# Substitutions in a minibinder against a cysteine methyltransferase

The starting design was a helical minibinder of 63 residues, directed at a cysteine methyltransferase from Pseudomonadota, possibly one domain of it. All structures and effects on binding were computed, and none was measured.

Target: MSAKSPEDRILAAIRAIPHGQVAGYGEVAHRAGLPGRARLAARILSQNDDPALPWHRVLRSDGRIAFPQGSKAFREQSQRLRAEGVKVENGRVKRPRKADDLDAALWGPGAR

Starting binder: MLSKEEQELFEMLEAILKAMEEGKEEAIIRGYLGFALMMEDTDVSDEEVKEKAKAIEDYLMNN

Predicted starting complex, target first:
């Protein structure tokens, strides 16, 4: 049985968030096979020093940017997301209405 | 008295504060991101944790 460390799984889940998409940090933990380990995902994210890690795609569970509104870091994350075509309003990411329909179509045998 | 969850936050805050003293901007940003996410999932009652969090928040608003 091959088991990646929880750290490796969390980082892989973050790297797997596609360009132009976002994930809440609990979703990251869930996709890493570690449901209920959202706090671990946050810690690993805080400690990782890879400049290529797409940390800007990781949000609070309510879809909001975690930095204080009005800060430079808030603006940096917002700008990076907008450059990827992500709608950001009032610090909250707006998911396209058809995202749920697309997800349903992608999971069945006749999808993807 | 700090809960286990508050102890975790305290350690993250100390790391951010140290990065601020050393001018390590990237460490401040990444550290705060993780801290702020974890805060969403933590009941914080300790005044020292709140004070340090406020100090870092103020730093981010001014830098």
């Amino acid at each position: 049985m091959s088991a990646k460390s929880p750290e490796d799984r969390i980082l892989a889940a973050i790297r797997a968030i596609p360009h132009g998409q976002v994930a809440g940090y609990g979703e990251v933990a869930h996709r890493a096979g570690l449901p209920g380990r959202a706090r671990l995902a946050a810690r690993i994210l805080s400690q990782n020093d890879d400049p290529a890690l797409p940390w800007h795609r990781v949000l609070r569970s309510d879809g909001r940017i975690a930095f204080p509104q009005g800060s430079k870091a808030f603006r940096e994350q917002s700008q990076r997301l907008r450059a990827e075509g992500v709608k950001v309003e009032n610090g909250r990411v707006k998911r396209p209405r058809k995202a749920d329909d697309l997800d349903a179509a992608l999971w069945g045998p006749g999808a993807r | 008295m700090l809960s286990k969850e508050e102890q975790e936050l305290f350690e993250m805050l100390e790391a951010i504060l140290k990065a601020m003293e050393e001018g390590k901007e990237e460490a401040i940003i990444r550290g705060y991101l993780g801290f702020a996410l974890m805060m969403e999932d933590t009941d914080v009652s300790d005044e020292e944790v709140k004070e340090k969090a406020k100090a870092i928040e103020d730093y981010l608003m001014n830098n």

Helix 2 of the binder supplied most of the interface. Its I29, Y32 and L33 covered a hydrophobic patch formed by target W55, F67 and P68, while binder L37 lay against target Y25, R60 and A66. Binder R30 hydrogen-bonded to the target loop at N48 and D50, and binder E40 to target S61. Glutamates on helix 1 faced target R39 and R43, and helix 3 rested on target P68.

## 1. Positions 8 and 37

The first variant, E to Y at position 8 with L to V at position 37, was predicted to be strongly damaging. Binder Y8 still touched target R43, but the glutamate's salt bridges to R39 and R43 were gone. The shorter V37 met target Y25 and A42 without reaching R60 or A66. Lost charge pairing and reduced reach were both plausible causes.

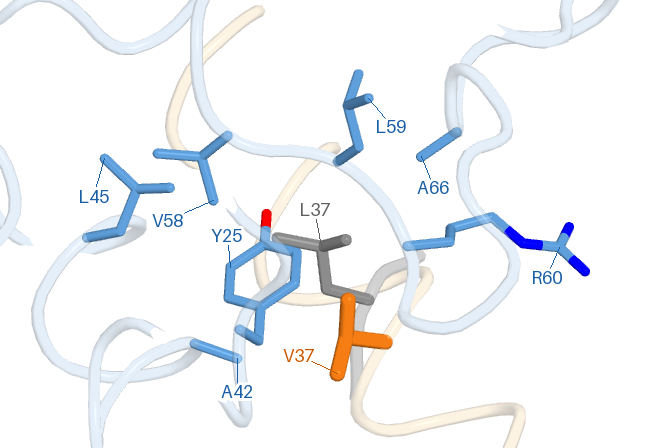
L to V at position 37, with the old side chain gray, the new one orange and target residues, including Y25, A42, R60 and A66, blue. The close-ups each come from a single predicted structure, whose polar contacts are dashed; some don't hold up in repeat predictions, and the text doesn't count them.

## 2. Positions 32 and 38

Y to F at position 32 and M to Y at position 38 were predicted to be tolerated, with no real change, and were not kept. Binder F32 covered target F67 and P68 as the tyrosine had, suggesting that the hydroxyl was dispensable. Binder Y38 retained the methionine's contacts with target R39 and R43 but lost A42.

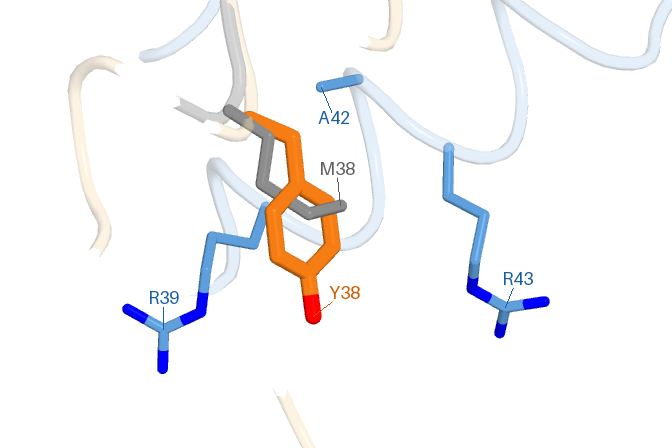
M to Y at position 38, beside target R39, A42 and R43.

## 3. Positions 5 and 37

Pairing E to P at position 5 with L to D at position 37 was predicted to be severely damaging. Binder P5 kept a backbone hydrogen bond with target R39 but no longer packed against it. Binder D37 traded the leucine's contacts with target R60 and A66 for hydrogen bonds to S61, probably poor compensation for placing a charge in a largely nonpolar site.

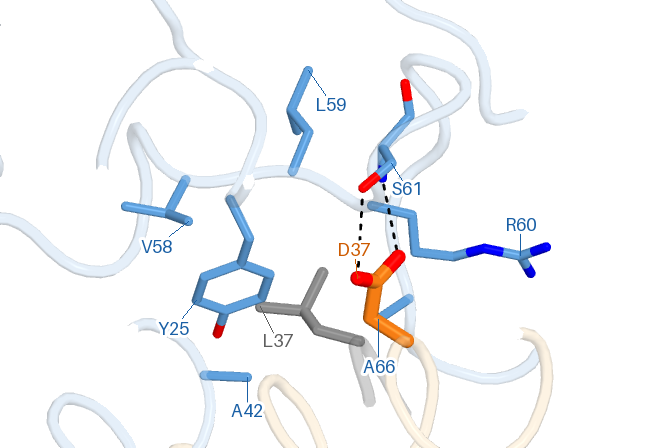
L to D at position 37, with target Y25, R60, S61 and A66.

## 4. Positions 32 and 40

Y to I at position 32 together with E to R at position 40 was predicted to be highly damaging. Without the ring, binder I32 touched target F67 but not P68. Binder R40 lost the glutamate's hydrogen bonds to target S61 and brought a positive charge close to target R60, where repulsion was likely.

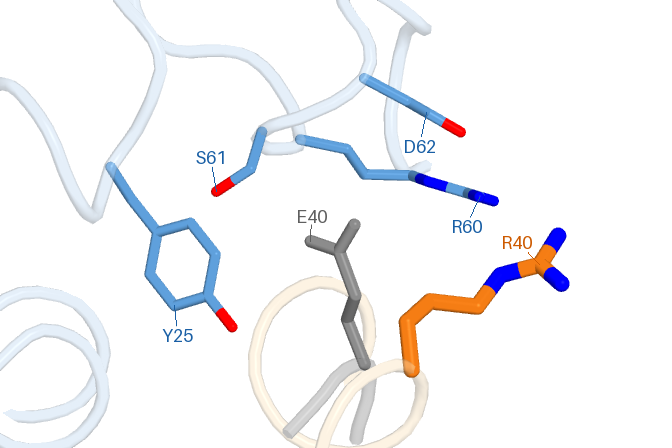
E to R at position 40, near target Y25, R60, S61 and D62.

## 5. Positions 37 and 41

L to F at position 37 with D to A at position 41 was predicted to be advantageous, giving a new best design so far. Binder F37 kept the leucine's packing partners and added target A42, L45, V58 and L59, apparently filling a hydrophobic pocket more completely. Binder A41 stayed against target R39, while its backbone hydrogen bond moved from R39 to Y25. Nearby, binder E40 gained a salt bridge to target R60 and a hydrogen bond to Y25. Both substitutions were carried forward, their separate contributions unresolved.

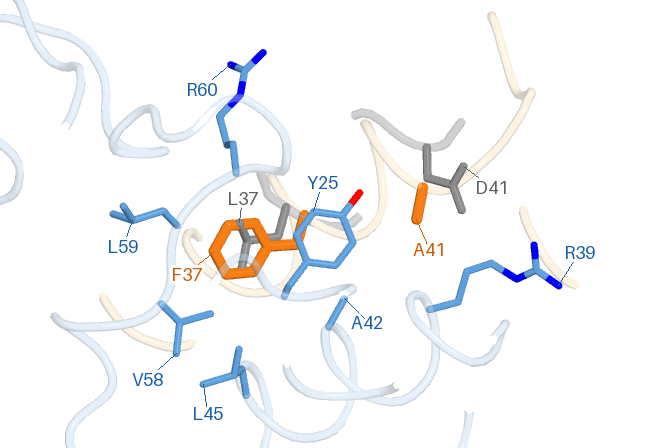
L to F at position 37 and D to A at position 41, among target Y25, R39, L45, V58 and L59.

## 6. Positions 30 and 33

R to T at position 30 plus L to Y at position 33 was predicted to be very damaging relative to the best design so far. Binder T30 still bonded to the backbone of target N48 but lost the arginine's bonds to that side chain and to the D50 backbone. Binder Y33 extended beyond target W55 and F67 to hydrogen-bond with V58 and Q77. Those additions may not have offset a looser hold on the loop or the cost of accommodating a ring.

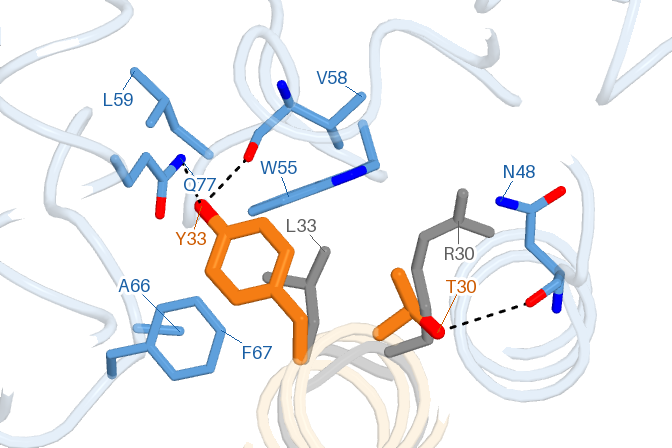
L to Y at position 33 and R to T at position 30, with target N48, W55, V58, F67 and Q77.

## 7. Positions 57 and 63

A strongly damaging effect was predicted for E to M at position 57 with N to S at position 63. Binder E57 had rested on target P68 and binder N63 had grazed target K72, whereas neither replacement made a lasting contact. Binder L60 also left P68, suggesting that helix 3 sat less securely.

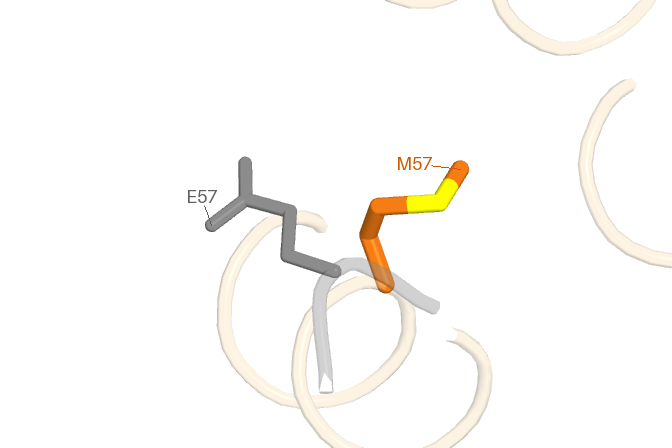
E to M at position 57, with the old binder laid onto the new pose and no target residue near enough to draw.

## 8. Positions 36 and 40

A to F at position 36 and E to Q at position 40 were predicted to be severely damaging. The variant could not be placed reliably, so its contacts were unknown. Binder A36 had lain just within reach of target A66, perhaps leaving no room for a ring, and glutamine lacked the charge for the salt bridge to target R60.

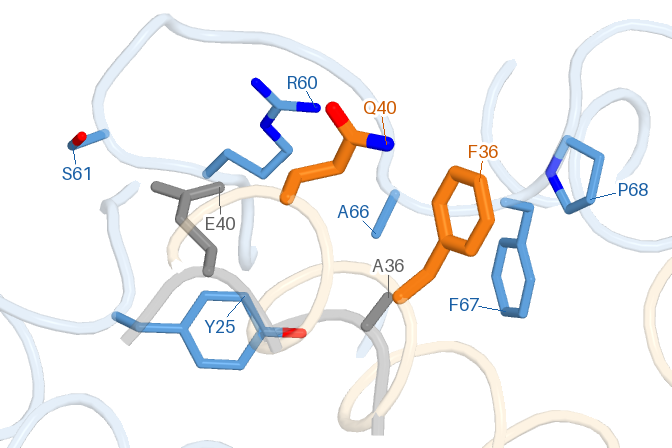
E to Q at position 40 and A to F at position 36, with target Y25, R60, S61 and A66.

## 9. Positions 38 and 42

Combining M to N at position 38 with T to D at position 42 was predicted to be highly damaging. Binder M38 had lain across target R39, A42 and R43, and binder T42 against R39. More polar replacements may have spoiled that packing, but no dependable pose emerged to show it.

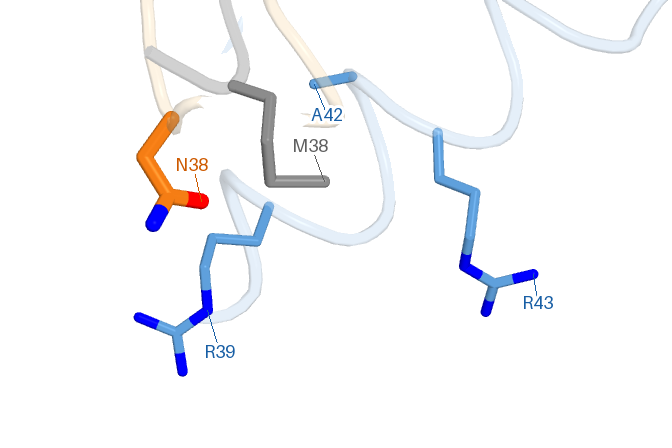
M to N at position 38, with the variant laid onto the earlier design's pose beside target R39, A42 and R43.

## 10. Positions 33 and 61

For L to R at position 33 with M to V at position 61, the predicted effect was very damaging. Binder R33 still met target W55 and F67, but put a charge on that hydrophobic patch, and binder R30 lost its bonds to the target loop's backbone. Binder V61 reached only target P68, where methionine had spanned P68 to S71. Either change could have contributed.

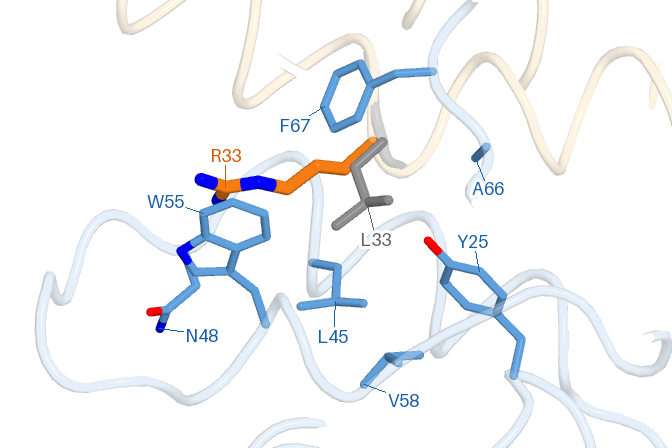
L to R at position 33, with target Y25, L45, W55 and F67.

## 11. Positions 15 and 38

The variant with A to R at position 15 and M to Y at position 38 was predicted to be advantageous and became the best design so far. Binder R15 reached target Q47, where alanine had made no stable contact. Binder Y38 kept target R39 and A42 but gave up R43. The wider interface may have helped, especially as Y38 had brought no evident gain in variant 2, but the differing backgrounds left the credit uncertain.

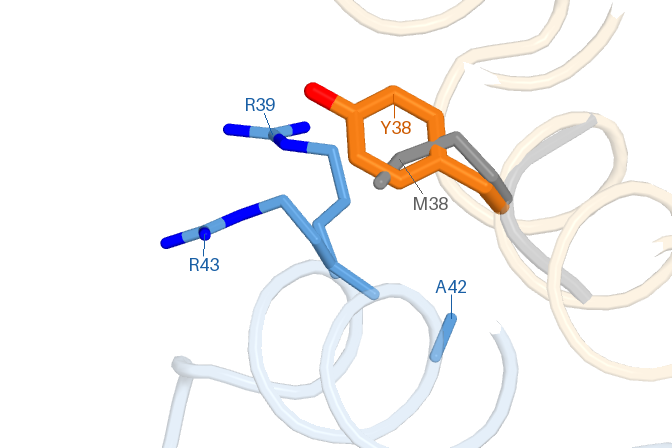
M to Y at position 38, with target R39, A42 and R43.

## 12. Positions 34 and 57

G to Y at position 34 alongside E to F at position 57 was predicted to be severely damaging, and the binding geometry was left uncertain. Binder G34 had skimmed target A42 and S46, so a tyrosine there may have wedged the surfaces apart. The variant also removed the glutamate that had touched target P68.

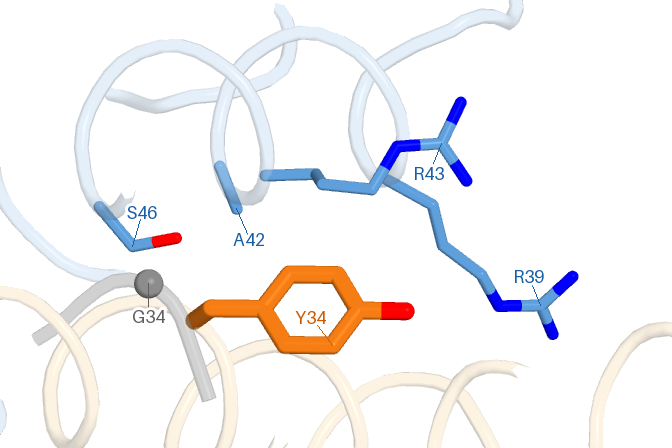
G to Y at position 34, near target R39, A42, R43 and S46.

## 13. Positions 40 and 41

E to S at position 40 and A to Y at position 41 were predicted to be strongly damaging. Binder S40 lost all of the glutamate's bonds to target Y25, R60 and S61, and binder Y41 kept target R39 but not Y25. Binder F37 also withdrew from target L45 and V58, suggesting that its neighbours helped to seat it.

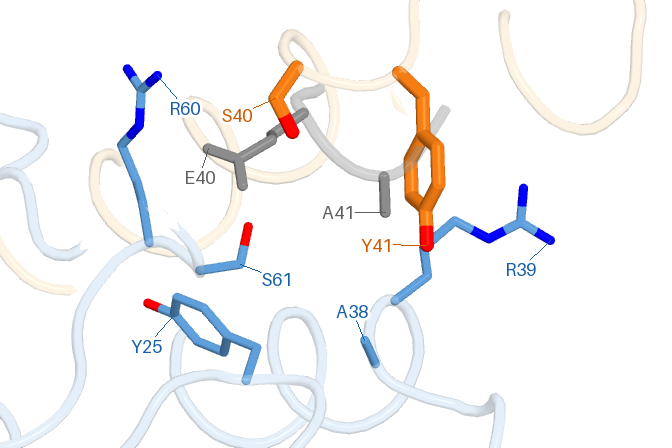
E to S at position 40 and A to Y at position 41, with target Y25, R39, R60 and S61.

## 14. Positions 8 and 32

A highly damaging result was predicted for E to W at position 8 with Y to V at position 32. Binder W8 exchanged a salt bridge with target R43 for simple packing. Binder V32 held target F67 but lost P68. These losses echoed variants 1 and 4, consistent with a preference for an acid at position 8 and a ring at position 32.

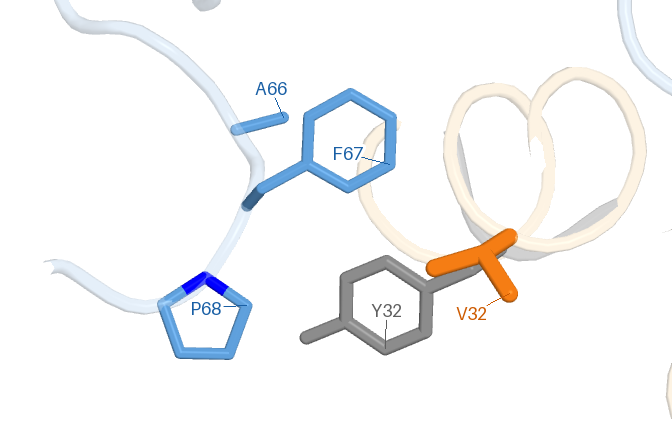
Y to V at position 32, beside target A66, F67 and P68.

## 15. Positions 5 and 30

E to Q at position 5 with R to F at position 30 was predicted to be tolerated, roughly matching the best design so far without replacing it. Binder Q5 touched target R39 without the former salt bridge. Binder F30 lost the arginine's hydrogen bonds but lay against target N48, D50, P51, L53 and W55, so broader packing may have compensated.

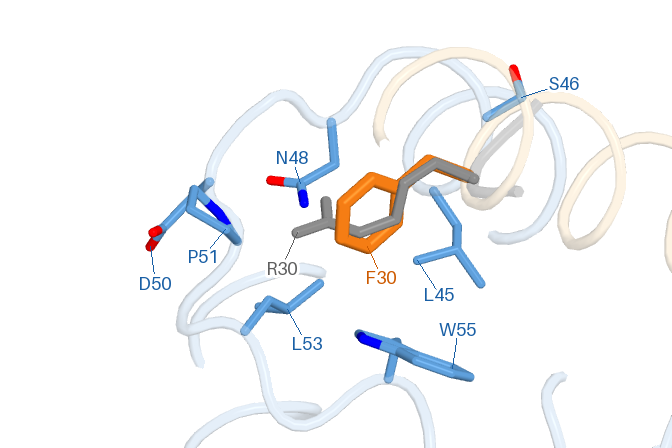
R to F at position 30, with target N48, D50, P51, L53 and W55.

## 16. Positions 17 and 30

Together, L to F at position 17 and R to K at position 30 were predicted to be advantageous, and both entered the best design so far. Binder K30 reproduced the arginine's bonds to target N48 and D50 and its contact with W55. Position 17 had no persistent target contact before or after, although it may have affected the binder's own fold. The contacts did not explain the gain.

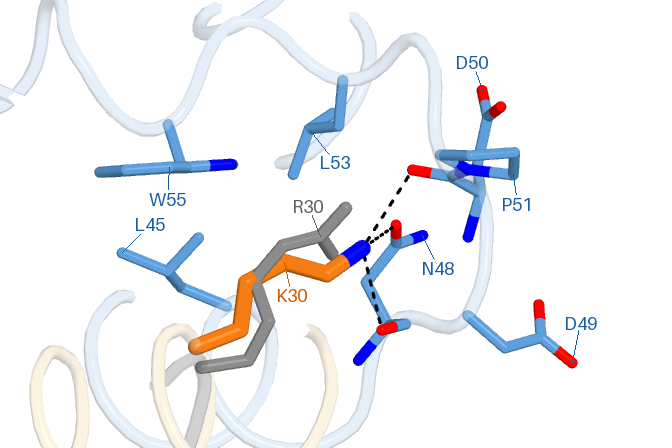
R to K at position 30, near target N48, D50 and W55.

## 17. Positions 37 and 38

F to I at position 37 with Y to M at position 38 was predicted to be very damaging. Binder I37 kept only target Y25 and A42 from the phenylalanine's pocket, as valine had in variant 1, and binder M38 touched target R39 but not A42. Since methionine had served in earlier designs, the underfilled pocket seemed the likelier cause.

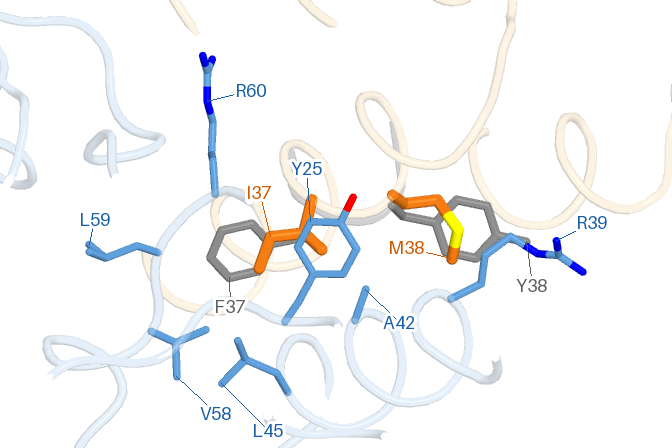
F to I at position 37 and Y to M at position 38, with target Y25, R39, A42, L45 and V58.

## The final design and what the predictions favored

Variant 16 was the best overall, predicted to be far better than the start. It carried R15, F17, K30, F37, Y38 and A41.

Final binder: MLSKEEQELFEMLERIFKAMEEGKEEAIIKGYLGFAFYMEATDVSDEEVKEKAKAIEDYLMNN

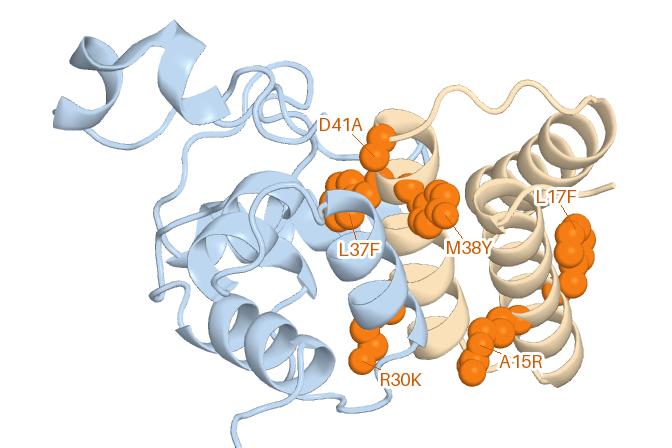
The final complex, with the target pale blue, the binder pale orange and side chains that differ from the start as orange spheres.

Substitutions always came in pairs, so preferences at single positions remained inferences. At the centre, the predictions favored phenylalanine at binder position 37, filling the pocket lined by target Y25, L45, V58 and L59. They also favored an aromatic ring at position 32 over target F67 and P68, with aliphatic residues at positions 29 and 33 against target W55 and F67.

Around that core, they favored glutamate at position 40 for target Y25, R60 and S61, and at position 8 for target R43. Position 30 accepted a long basic side chain or phenylalanine against the target's N48 loop, and position 38 accepted methionine or tyrosine. Alanine suited position 41, arginine at position 15 reached target Q47, and binder E57, L60 and M61 held helix 3 on target P68.

The predictions disfavored variants with β-branched or acidic residues at position 37, β-branched residues at position 32, tyrosine or arginine at position 33, or bulky rings at the small positions 34, 36 and 41. They likewise argued against removing the acids at positions 8 and 40 or thinning the contacts of helix 3.